# Designing a minibinder against a Streptomyces DUF4352 protein

The target was a DUF4352 domain-containing protein from Streptomyces, possibly a single domain of it. Its binding site lay along an exposed β-strand and extended onto neighboring strands and loops.

Target sequence: MADNVARTIAGASAAFTAVSMGISFATYRRGRPRLRVKASFGVVTVVRTGDRSCHLVIRIRNHGQTPVQLSKAEVQFRDSRWKRLRGALSGRPRVYGHMWHPALSSEATKKADAFDGAQWHVALNDTDLTVLETGGPRVRVGVELSSGIVVYDRWHRTPRWLPSGGNGAVGND

Starting binder, 66 residues: MKYKIDIELDDDEGFIVIYDDEPDVDGFNPDGRYFVELDDKELLEKYIKIAEEYKDYGLKYEVEEL

The predicted pose of the binder on its target:
């Protein structure tokens, strides 16, 4: 009689524990931040004046249940995949590119609500364009969260077609 | 006579947007296709000139006479 009661209690406790562990794991997975970042570099050209301005547009989507606090944009450069592999095979240290933090406007949204998003527009000045011109052949853009974690877009070819200042009318010495 | 220029950029290469006079900040579309209707052939030729500068970077355009 006592053995059957003890086994039944032990069995129920084990089942309860397994269910509780399963619920805890599912809750943990549902609570994780799930951001997607997509960024594009581009040019706006005005026909009447011939003026060109360069921009970086960063689209941020929150696919998670938890709102996410955003901090700043980050841009990384690297060598091509083949160069990185060749360097590793030759015993040279891996080369990671520079990091750069484009200035966001004070009006940039710093929060991506649950199942919502944000879009950042960055006007690229001459210093920013110089960074792009001197960076590596591959580039990716990321968004740093207030926690310090950075969420990146995929690697793209560094846009070499951006005008370097668009100021051909300025006198050269 | 009216003209239409349809502009499309491969969305993996970035964006190129052409405005007549005042840029539309809300109209920045980093991945899309757009068109412009013009009634001035000289203006159309300027649009084409700019579009041709970016053709090697994946910009495509089509001109239609309406």
């Amino acid at each position: 009689m006592a053995d059957n009661v003890a086994r039944t209690i032990a069995g129920a406790s084990a089942a309860f524990t397994a269910v509780s562990m399963g619920i805890s794991f599912a809750t943990y997975r549902r609570g994780r931040p799930r951001l997607r970042v997509k960024a594009s570099f581009g040019v706006v050209t005005v026909v009447r004046t011939g003026d060109r301005s360069c921009h970086l547009v960063i689209r941020i989507r929150n696919h998670g249940q938890t709102p996410v606090q955003l901090s700043k944009a980050e841009v990384q450069f690297r060598d091509s995949r083949w160069k990185r592999l060749r360097g590793a095979l030759s015993g040279r240290p891996r080369v990671y590119g520079h990091m750069w933090h484009p200035a966001l406007s004070s009006e940039a949204t710093k929060k991506a609500d649950a199942f919502d998003g944000a879009q950042w527009h960055v006007a690229l000045n001459d210093t920013d364009l110089t960074v792009l011109e001197t960076g590596g052949p591959r580039v990716r853009v990321g968004v740093e969260l207030s926690s310090g974690i950075v969420v990146y877009d995929r690697w793209h070819r560094t846009p070499r077609w951006l005008p370097s200042g668009g100021n051909g009318a300025v006198g050269n010495d | 006579m009216k003209y239409k220029i349809d502009i499309e950029l491969d969305d993996d290469e970035g964006f190129i947007v052409i405005y007549d006079d005042e840029p539309d900040v809300d109209g920045f579309n980093p991945d899309g296709r757009y068109f412009v209707e013009l009634d001035d052939k000289e203006l159309l030729e300027k649009y084409i000139k700019i579009a041709e500068e970016y053709k090697d970077y994946g910009l495509k355009y089509e001109v239609e006479e309406l």

All structures and binding outcomes here were estimated by computation, and none was measured. Each variant carried substitutions in the binder and was compared with the working design, the best one up to that point.

## The paired strands

The binder's second strand lay against the target's exposed strand, joined to it by backbone hydrogen bonds.

With Phe15→Gln in place, the binder was predicted to underperform the starting design. Phe15 had packed against target Ser40, Phe41, Gly42 and Val57, while its backbone bonded to Phe41 and Val43. The glutamine variant could not be placed reliably, so its contacts were unknown. Phenylalanine stayed.

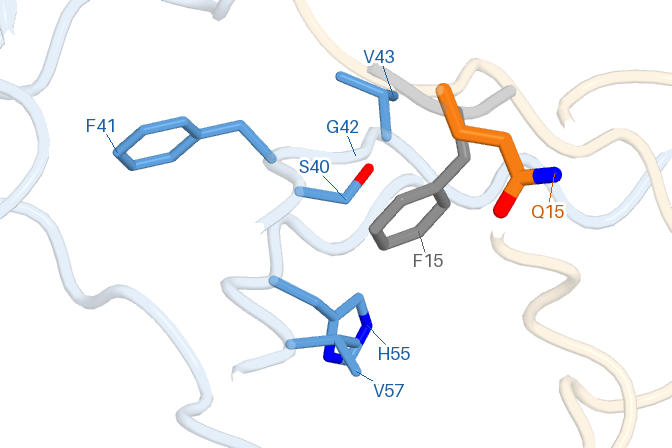
Phe15→Gln near target Ser40, Phe41, Gly42 and Val57, with the old side chain gray, the new one orange and target residues blue. Throughout, dashed lines are the polar contacts of just the one model drawn; only those that persist from model to model count as bonds in the text.

The predicted effect of Tyr19→Val on binding was favorable. Valine kept the backbone bonds to target Thr45 and Val47 but packed against Val46 instead of Val44. Binder Ile16 and Tyr54 gained contact with target Val43, and binder Val17 with Val44, although binder Asp20 lost its salt bridge to Arg48. A compact, β-branched side chain may have helped the strands settle together. This became the working design.

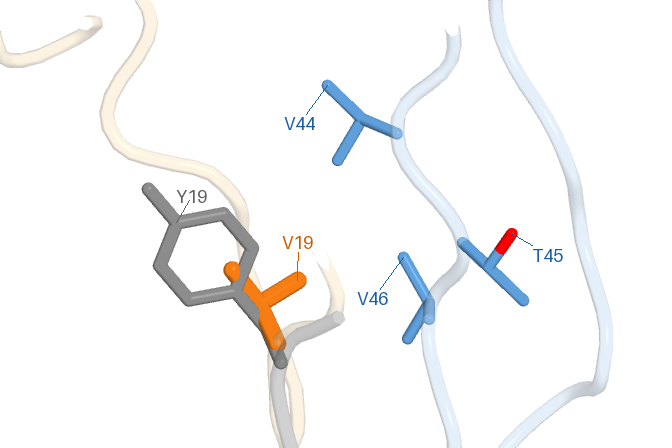
Tyr19→Val beside target Val44, Thr45 and Val46.

Against the target, the variant with Val19→Glu and Pro30→His was predicted to perform worse than the working design. Glu19 kept the backbone bonds but lost target Val46, and His30 gave up proline's contact with target Val57 without finding a stable replacement. Either loss of nonpolar packing could have been responsible, and neither substitution was kept.

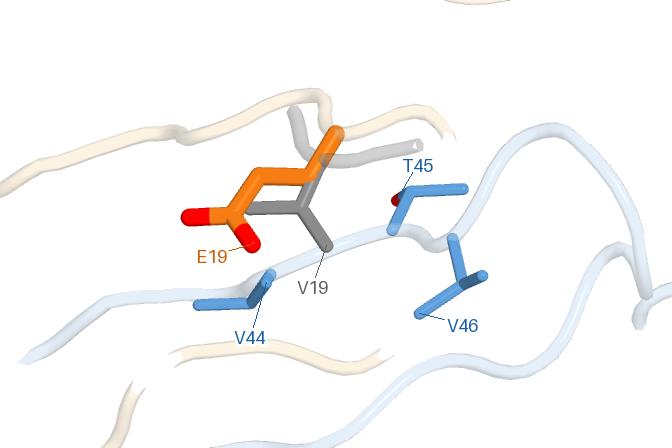
Val19→Glu beside target Val44, Thr45 and Val46.

## The loop across the sheet face

With Phe28→Ile and Pro30→Thr, predicted binding improved. Ile28 still packed against target Val44 and His55, though it lacked the ring's contact with His121 in this model. Thr30 retained target Val57 and added a hydrogen bond to Arg59. Threonine's methyl and hydroxyl groups plausibly suited this mixed surface, but the individual contributions were not separated. Both substitutions were carried forward.

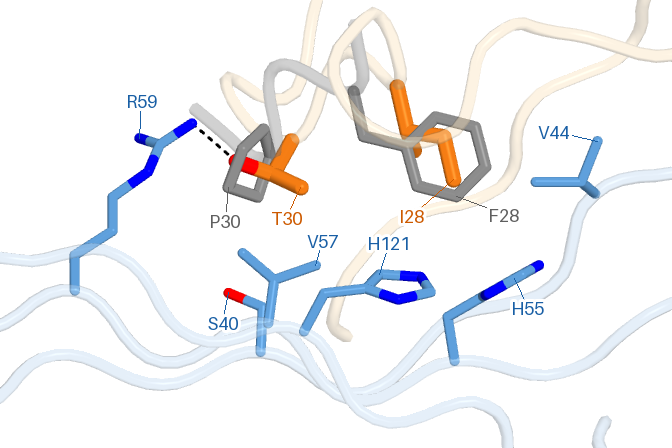
Phe28→Ile and Pro30→Thr near target Val44, His55, Val57, Arg59 and His121.

## The second strand and the loop before it

With Phe15→Ile and Ile16→Ala, the binder's predicted hold on the target loosened greatly. Ile15 only grazed target Phe41, Gly42 and Trp161, and its backbone bonds were gone. Ala16 scarcely reached target Val43, whereas isoleucine had packed against Val43 and Trp161. Shrinking these neighbors together probably unseated this end of the strand, and the pair was discarded.

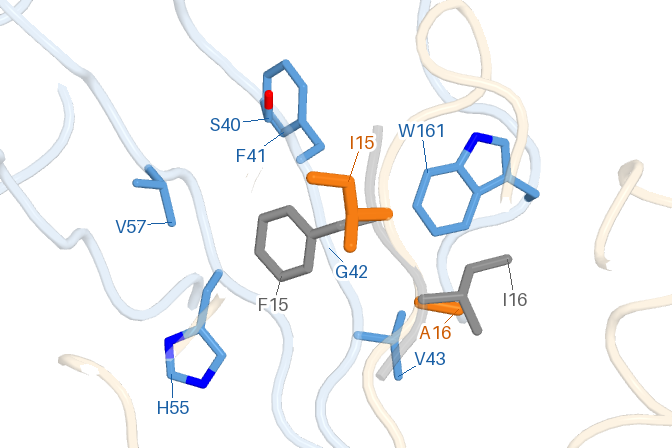
Phe15→Ile and Ile16→Ala near target Phe41, Gly42, Val43, Val57 and Trp161.

With Glu13→Phe and Val17→Asn in place, the binder was predicted to outperform the working design. Glu13 had formed a salt bridge with target Arg157. Phe13 instead packed among target Ala39, Phe41, Val139, Val141, His156 and Pro159, a largely nonpolar pocket suited to a ring, and bonded to the Phe41 backbone. Asn17 preserved valine's backbone bonds to target Val43 and Thr45 and its packing against Val44. The contacts changed mainly at position 13, but neither substitution was made alone. Both entered the working design.

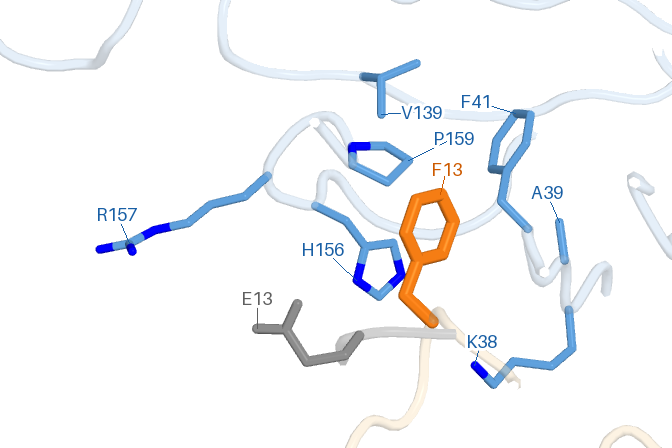
Glu13→Phe near target Ala39, Phe41, Val139, His156, Arg157 and Pro159, with the old binder laid onto the new pose.

The modelled effect of Leu9→Phe on binding was neutral. Leucine had made no lasting target contact, while phenylalanine reached target Trp161. Elsewhere, binder Ile28 lost target His121, which it touched in the current working design. An added contact thus did not guarantee a gain, and leucine stayed.

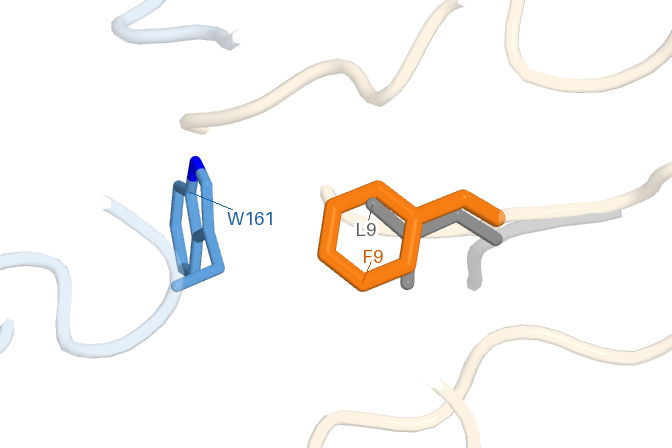
Leu9→Phe beside target Trp161.

## The flanking loop and helix

The variant with Asp12→Pro and Lys46→Phe was predicted to perform far worse than the working design. Asp12 had made a backbone hydrogen bond to target Lys38 and a salt bridge with Arg154, while Lys46, in the binder's helix, had packed against target Val47. No dependable pose emerged for the variant. Proline removes a charge and constrains the backbone, but its effect could not be separated from that of Phe46. Both were dropped.

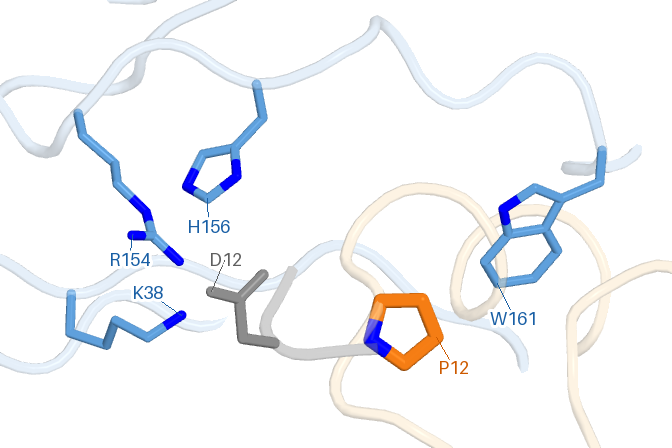
Asp12→Pro near target Lys38, Arg154, His156 and Trp161, with the variant laid onto the earlier design's pose.

With Leu43→Asn, predicted binding held about steady. Both side chains merely brushed target Val47, which probably explained why this helix position tolerated a polar residue. Leucine was retained.

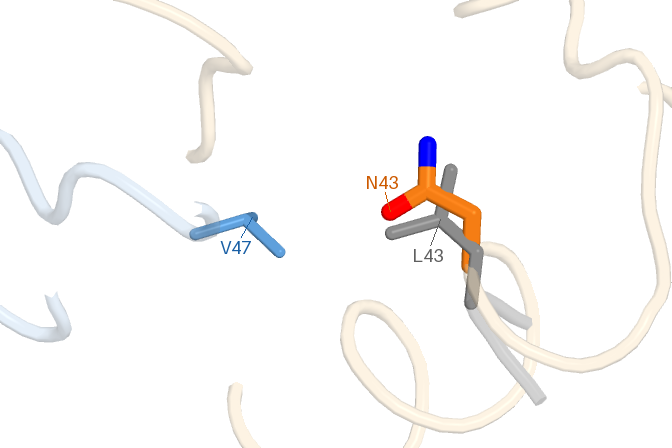
Leu43→Asn near target Val47.

## Along the pairing strand and its entry loop

With Phe15→Leu and Ile16→Glu, the predicted hold loosened sharply. The variant had no trustworthy pose from which to read contacts. It had lost the ring over target Gly42 and introduced a charge where isoleucine had met target Val43 and Trp161, either of which might have hurt. It was set aside.

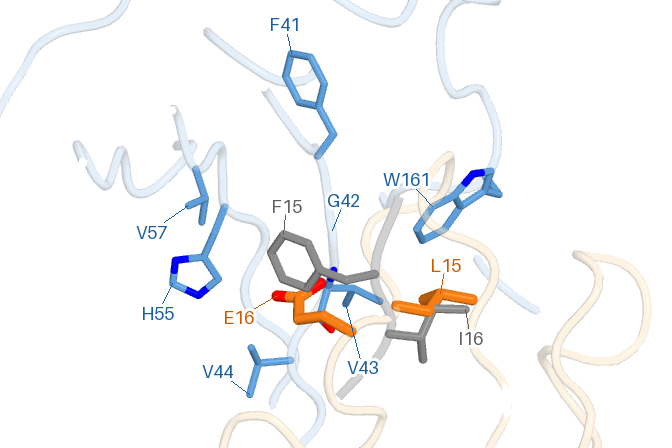
Phe15→Leu and Ile16→Glu near target Gly42, Val43, Val57 and Trp161, with the variant laid onto the earlier design's pose.

With Asp12→Ser in place, the binder was expected to underperform the working design. The salt bridge to target Arg154 and the backbone bond to Lys38 gave way to glancing contacts with Lys38, Ser40 and His156. This suggested that the basic patch favored a negative charge, and aspartate stayed.

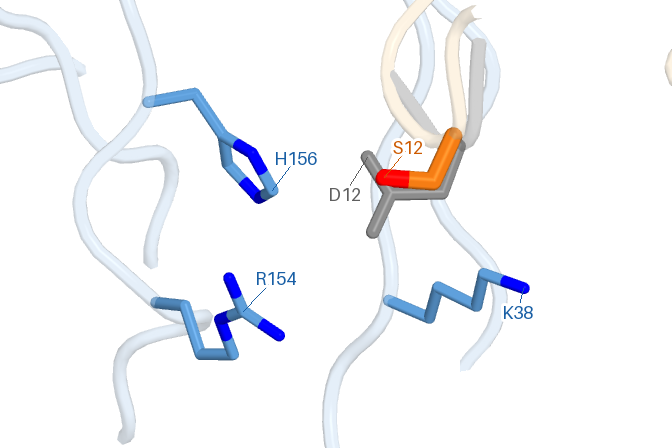
Asp12→Ser near target Lys38, Arg154 and His156.

The computed effect of Ile18→Met was detrimental. Isoleucine had only skimmed target Thr45 and Val47, whereas methionine packed against Val47, and binder Tyr54 gained a hydrogen bond to target Arg52. Binder Ile28 lost target His121, but that had also happened in neutral variants. The contacts did not explain the decline, and isoleucine remained.

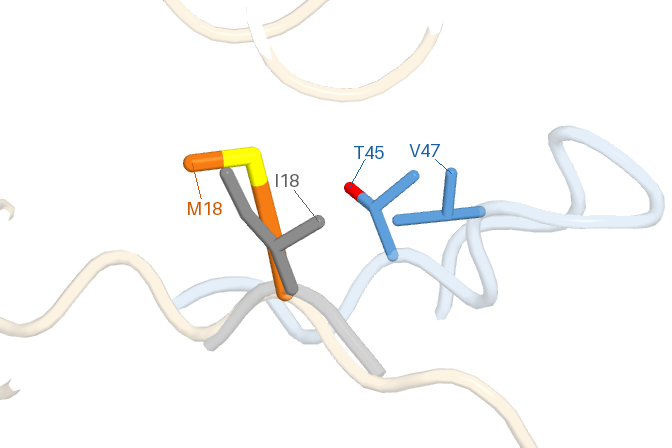
Ile18→Met beside target Thr45 and Val47.

## The glycine surface and the adjacent pocket

The Phe15→Met variant was predicted to perform worse than the working design. Methionine kept the backbone bonds but lost the packing against target Ser40, Phe41, Gly42 and Val57. Glycine leaves an open patch on a sheet, which a flat ring can cover well. New contacts from binder Leu9 and Asp11 to target Trp161 apparently did not compensate here, and the substitution was dropped.

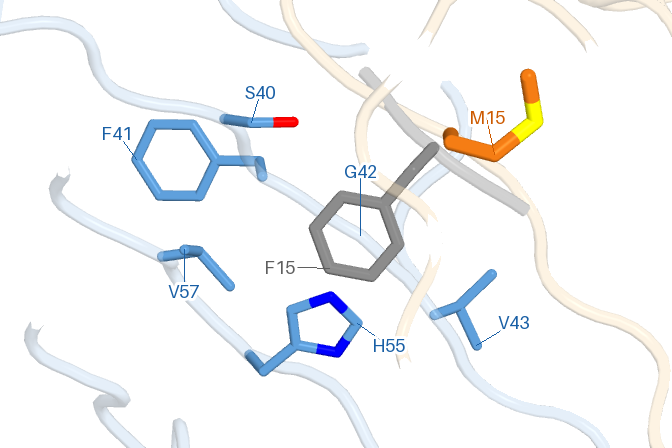
Phe15→Met near target Ser40, Phe41, Gly42 and Val57.

With Phe15→Tyr and Lys46→Arg, predicted binding weakened. Tyrosine reproduced phenylalanine's contacts, and arginine still packed against target Val47. Binder Glu22 lost target Val46, but the contacts offered no clear cause. Neither substitution was adopted.

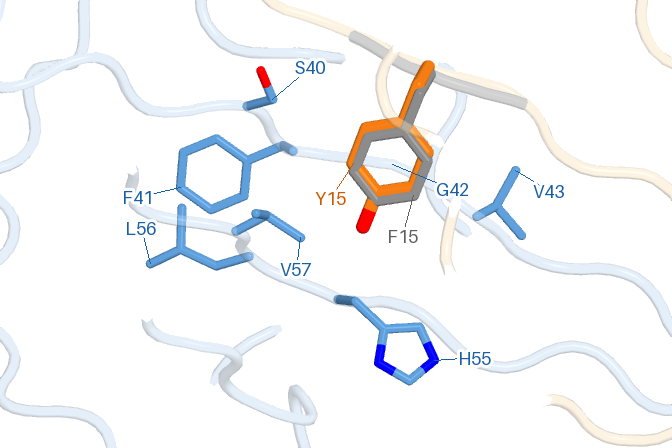
Phe15→Tyr near target Ser40, Phe41, Gly42, His55 and Val57.

With Phe15→Leu and Lys46→Arg, the modelled hold loosened greatly. Arg46 again met target Val47. Leu15 kept the backbone bonds and touched target Ser40 and Val57, but no longer packed against Phe41 or Gly42. Since the preceding variant shared Arg46, the steeper decline pointed to leucine being a poorer fit than tyrosine. This pair was also left behind.

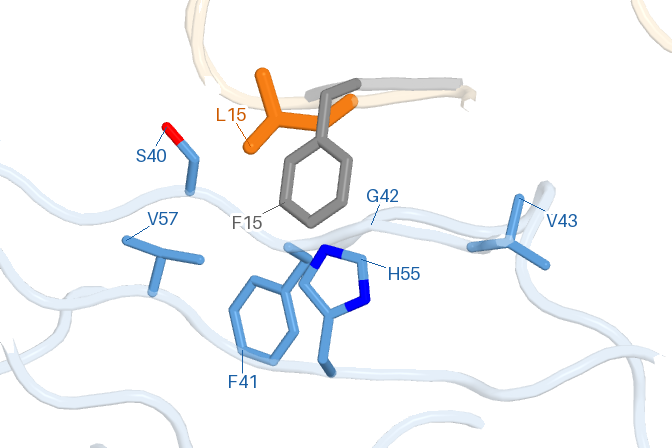
Phe15→Leu near target Ser40, Phe41, Gly42 and Val57.

With Phe13→Val in place, the binder was predicted to fall short of the working design. Valine kept the backbone bond to target Phe41, but packed only against His156. It probably left the pocket unfilled with nothing gained in return, so phenylalanine stayed.

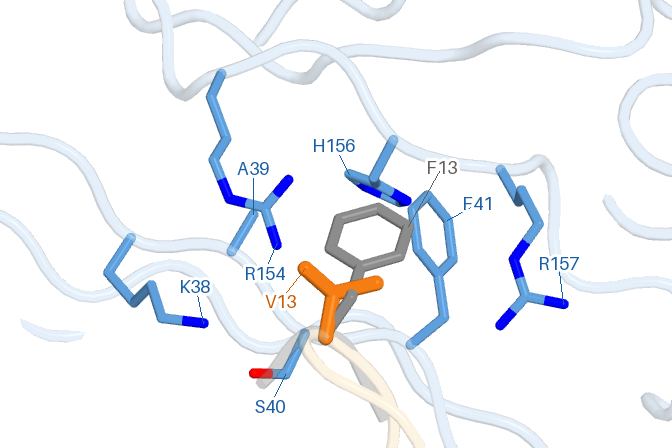
Phe13→Val near target Ala39, Phe41, His156 and Arg157.

The predicted effect of Phe13→Ser with Phe15→Asn was roughly neutral. Most of the packing made by the rings disappeared, but the backbone bonds to target Phe41 and Val43 survived. Ser13 touched target His156 and hydrogen-bonded to the Arg157 backbone. Binder Asp12 gained a backbone bond to target His156, and binder Leu9 and Asp11 engaged Trp161. These contacts may have compensated, although the Trp161 contacts had not rescued Met15. The rings were therefore not indispensable, but with no gain the working design stood.

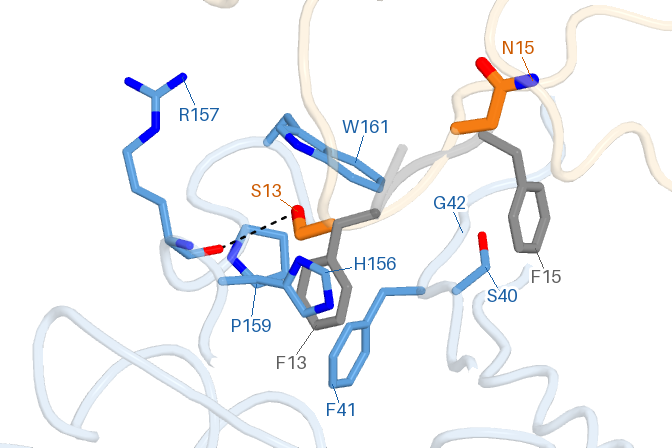
Phe13→Ser and Phe15→Asn near target Phe41, Gly42, His156, Arg157 and Trp161.

## The complete interface

The best design overall carried Glu13→Phe, Val17→Asn, Tyr19→Val, Phe28→Ile and Pro30→Thr. It was predicted to bind far better than the starting design, and its interface was modelled with confidence.

Final binder: MKYKIDIELDDDFGFINIVDDEPDVDGINTDGRYFVELDDKELLEKYIKIAEEYKDYGLKYEVEEL

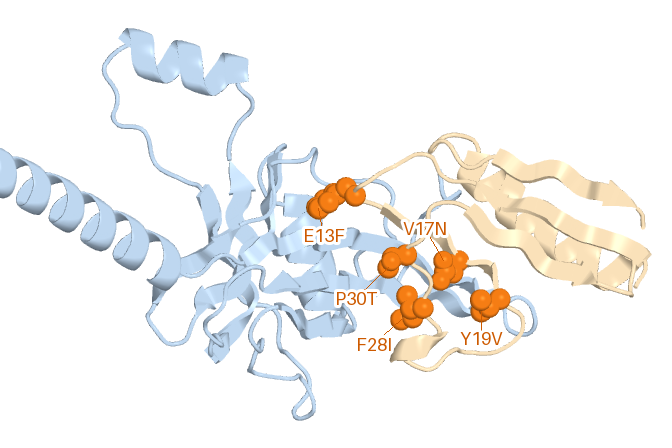
The whole final complex, with the target pale blue, the binder pale orange and side chains that differ from the start shown as orange spheres.

The predictions favored a binder that paired its backbone with target Phe41, Val43, Thr45 and Val47 through positions 13, 15, 17 and 19. They favored phenylalanine at 13 for the pocket around target Val139 and Val141, and at 15 for the surface over Gly42, although serine and asparagine together offered a comparable alternative. Compact valine suited position 19 beside target Val46, and aspartate suited position 12 beside Arg154.

Supporting packing came from binder Ile16 against target Val43 and Trp161, and from the binder's helix against Val47. Binder Ile28 and Thr30, favored as a pair, supplied a nonpolar side chain near target His55 and a small hydrogen-bonding one near Arg59.

The predictions argued against replacing only one of the rings at 13 and 15, removing the charge at 12, or putting methionine at 18. Shrinking position 16 or placing glutamate at 16 or 19 also looked unfavorable, though those changes were tested only alongside others.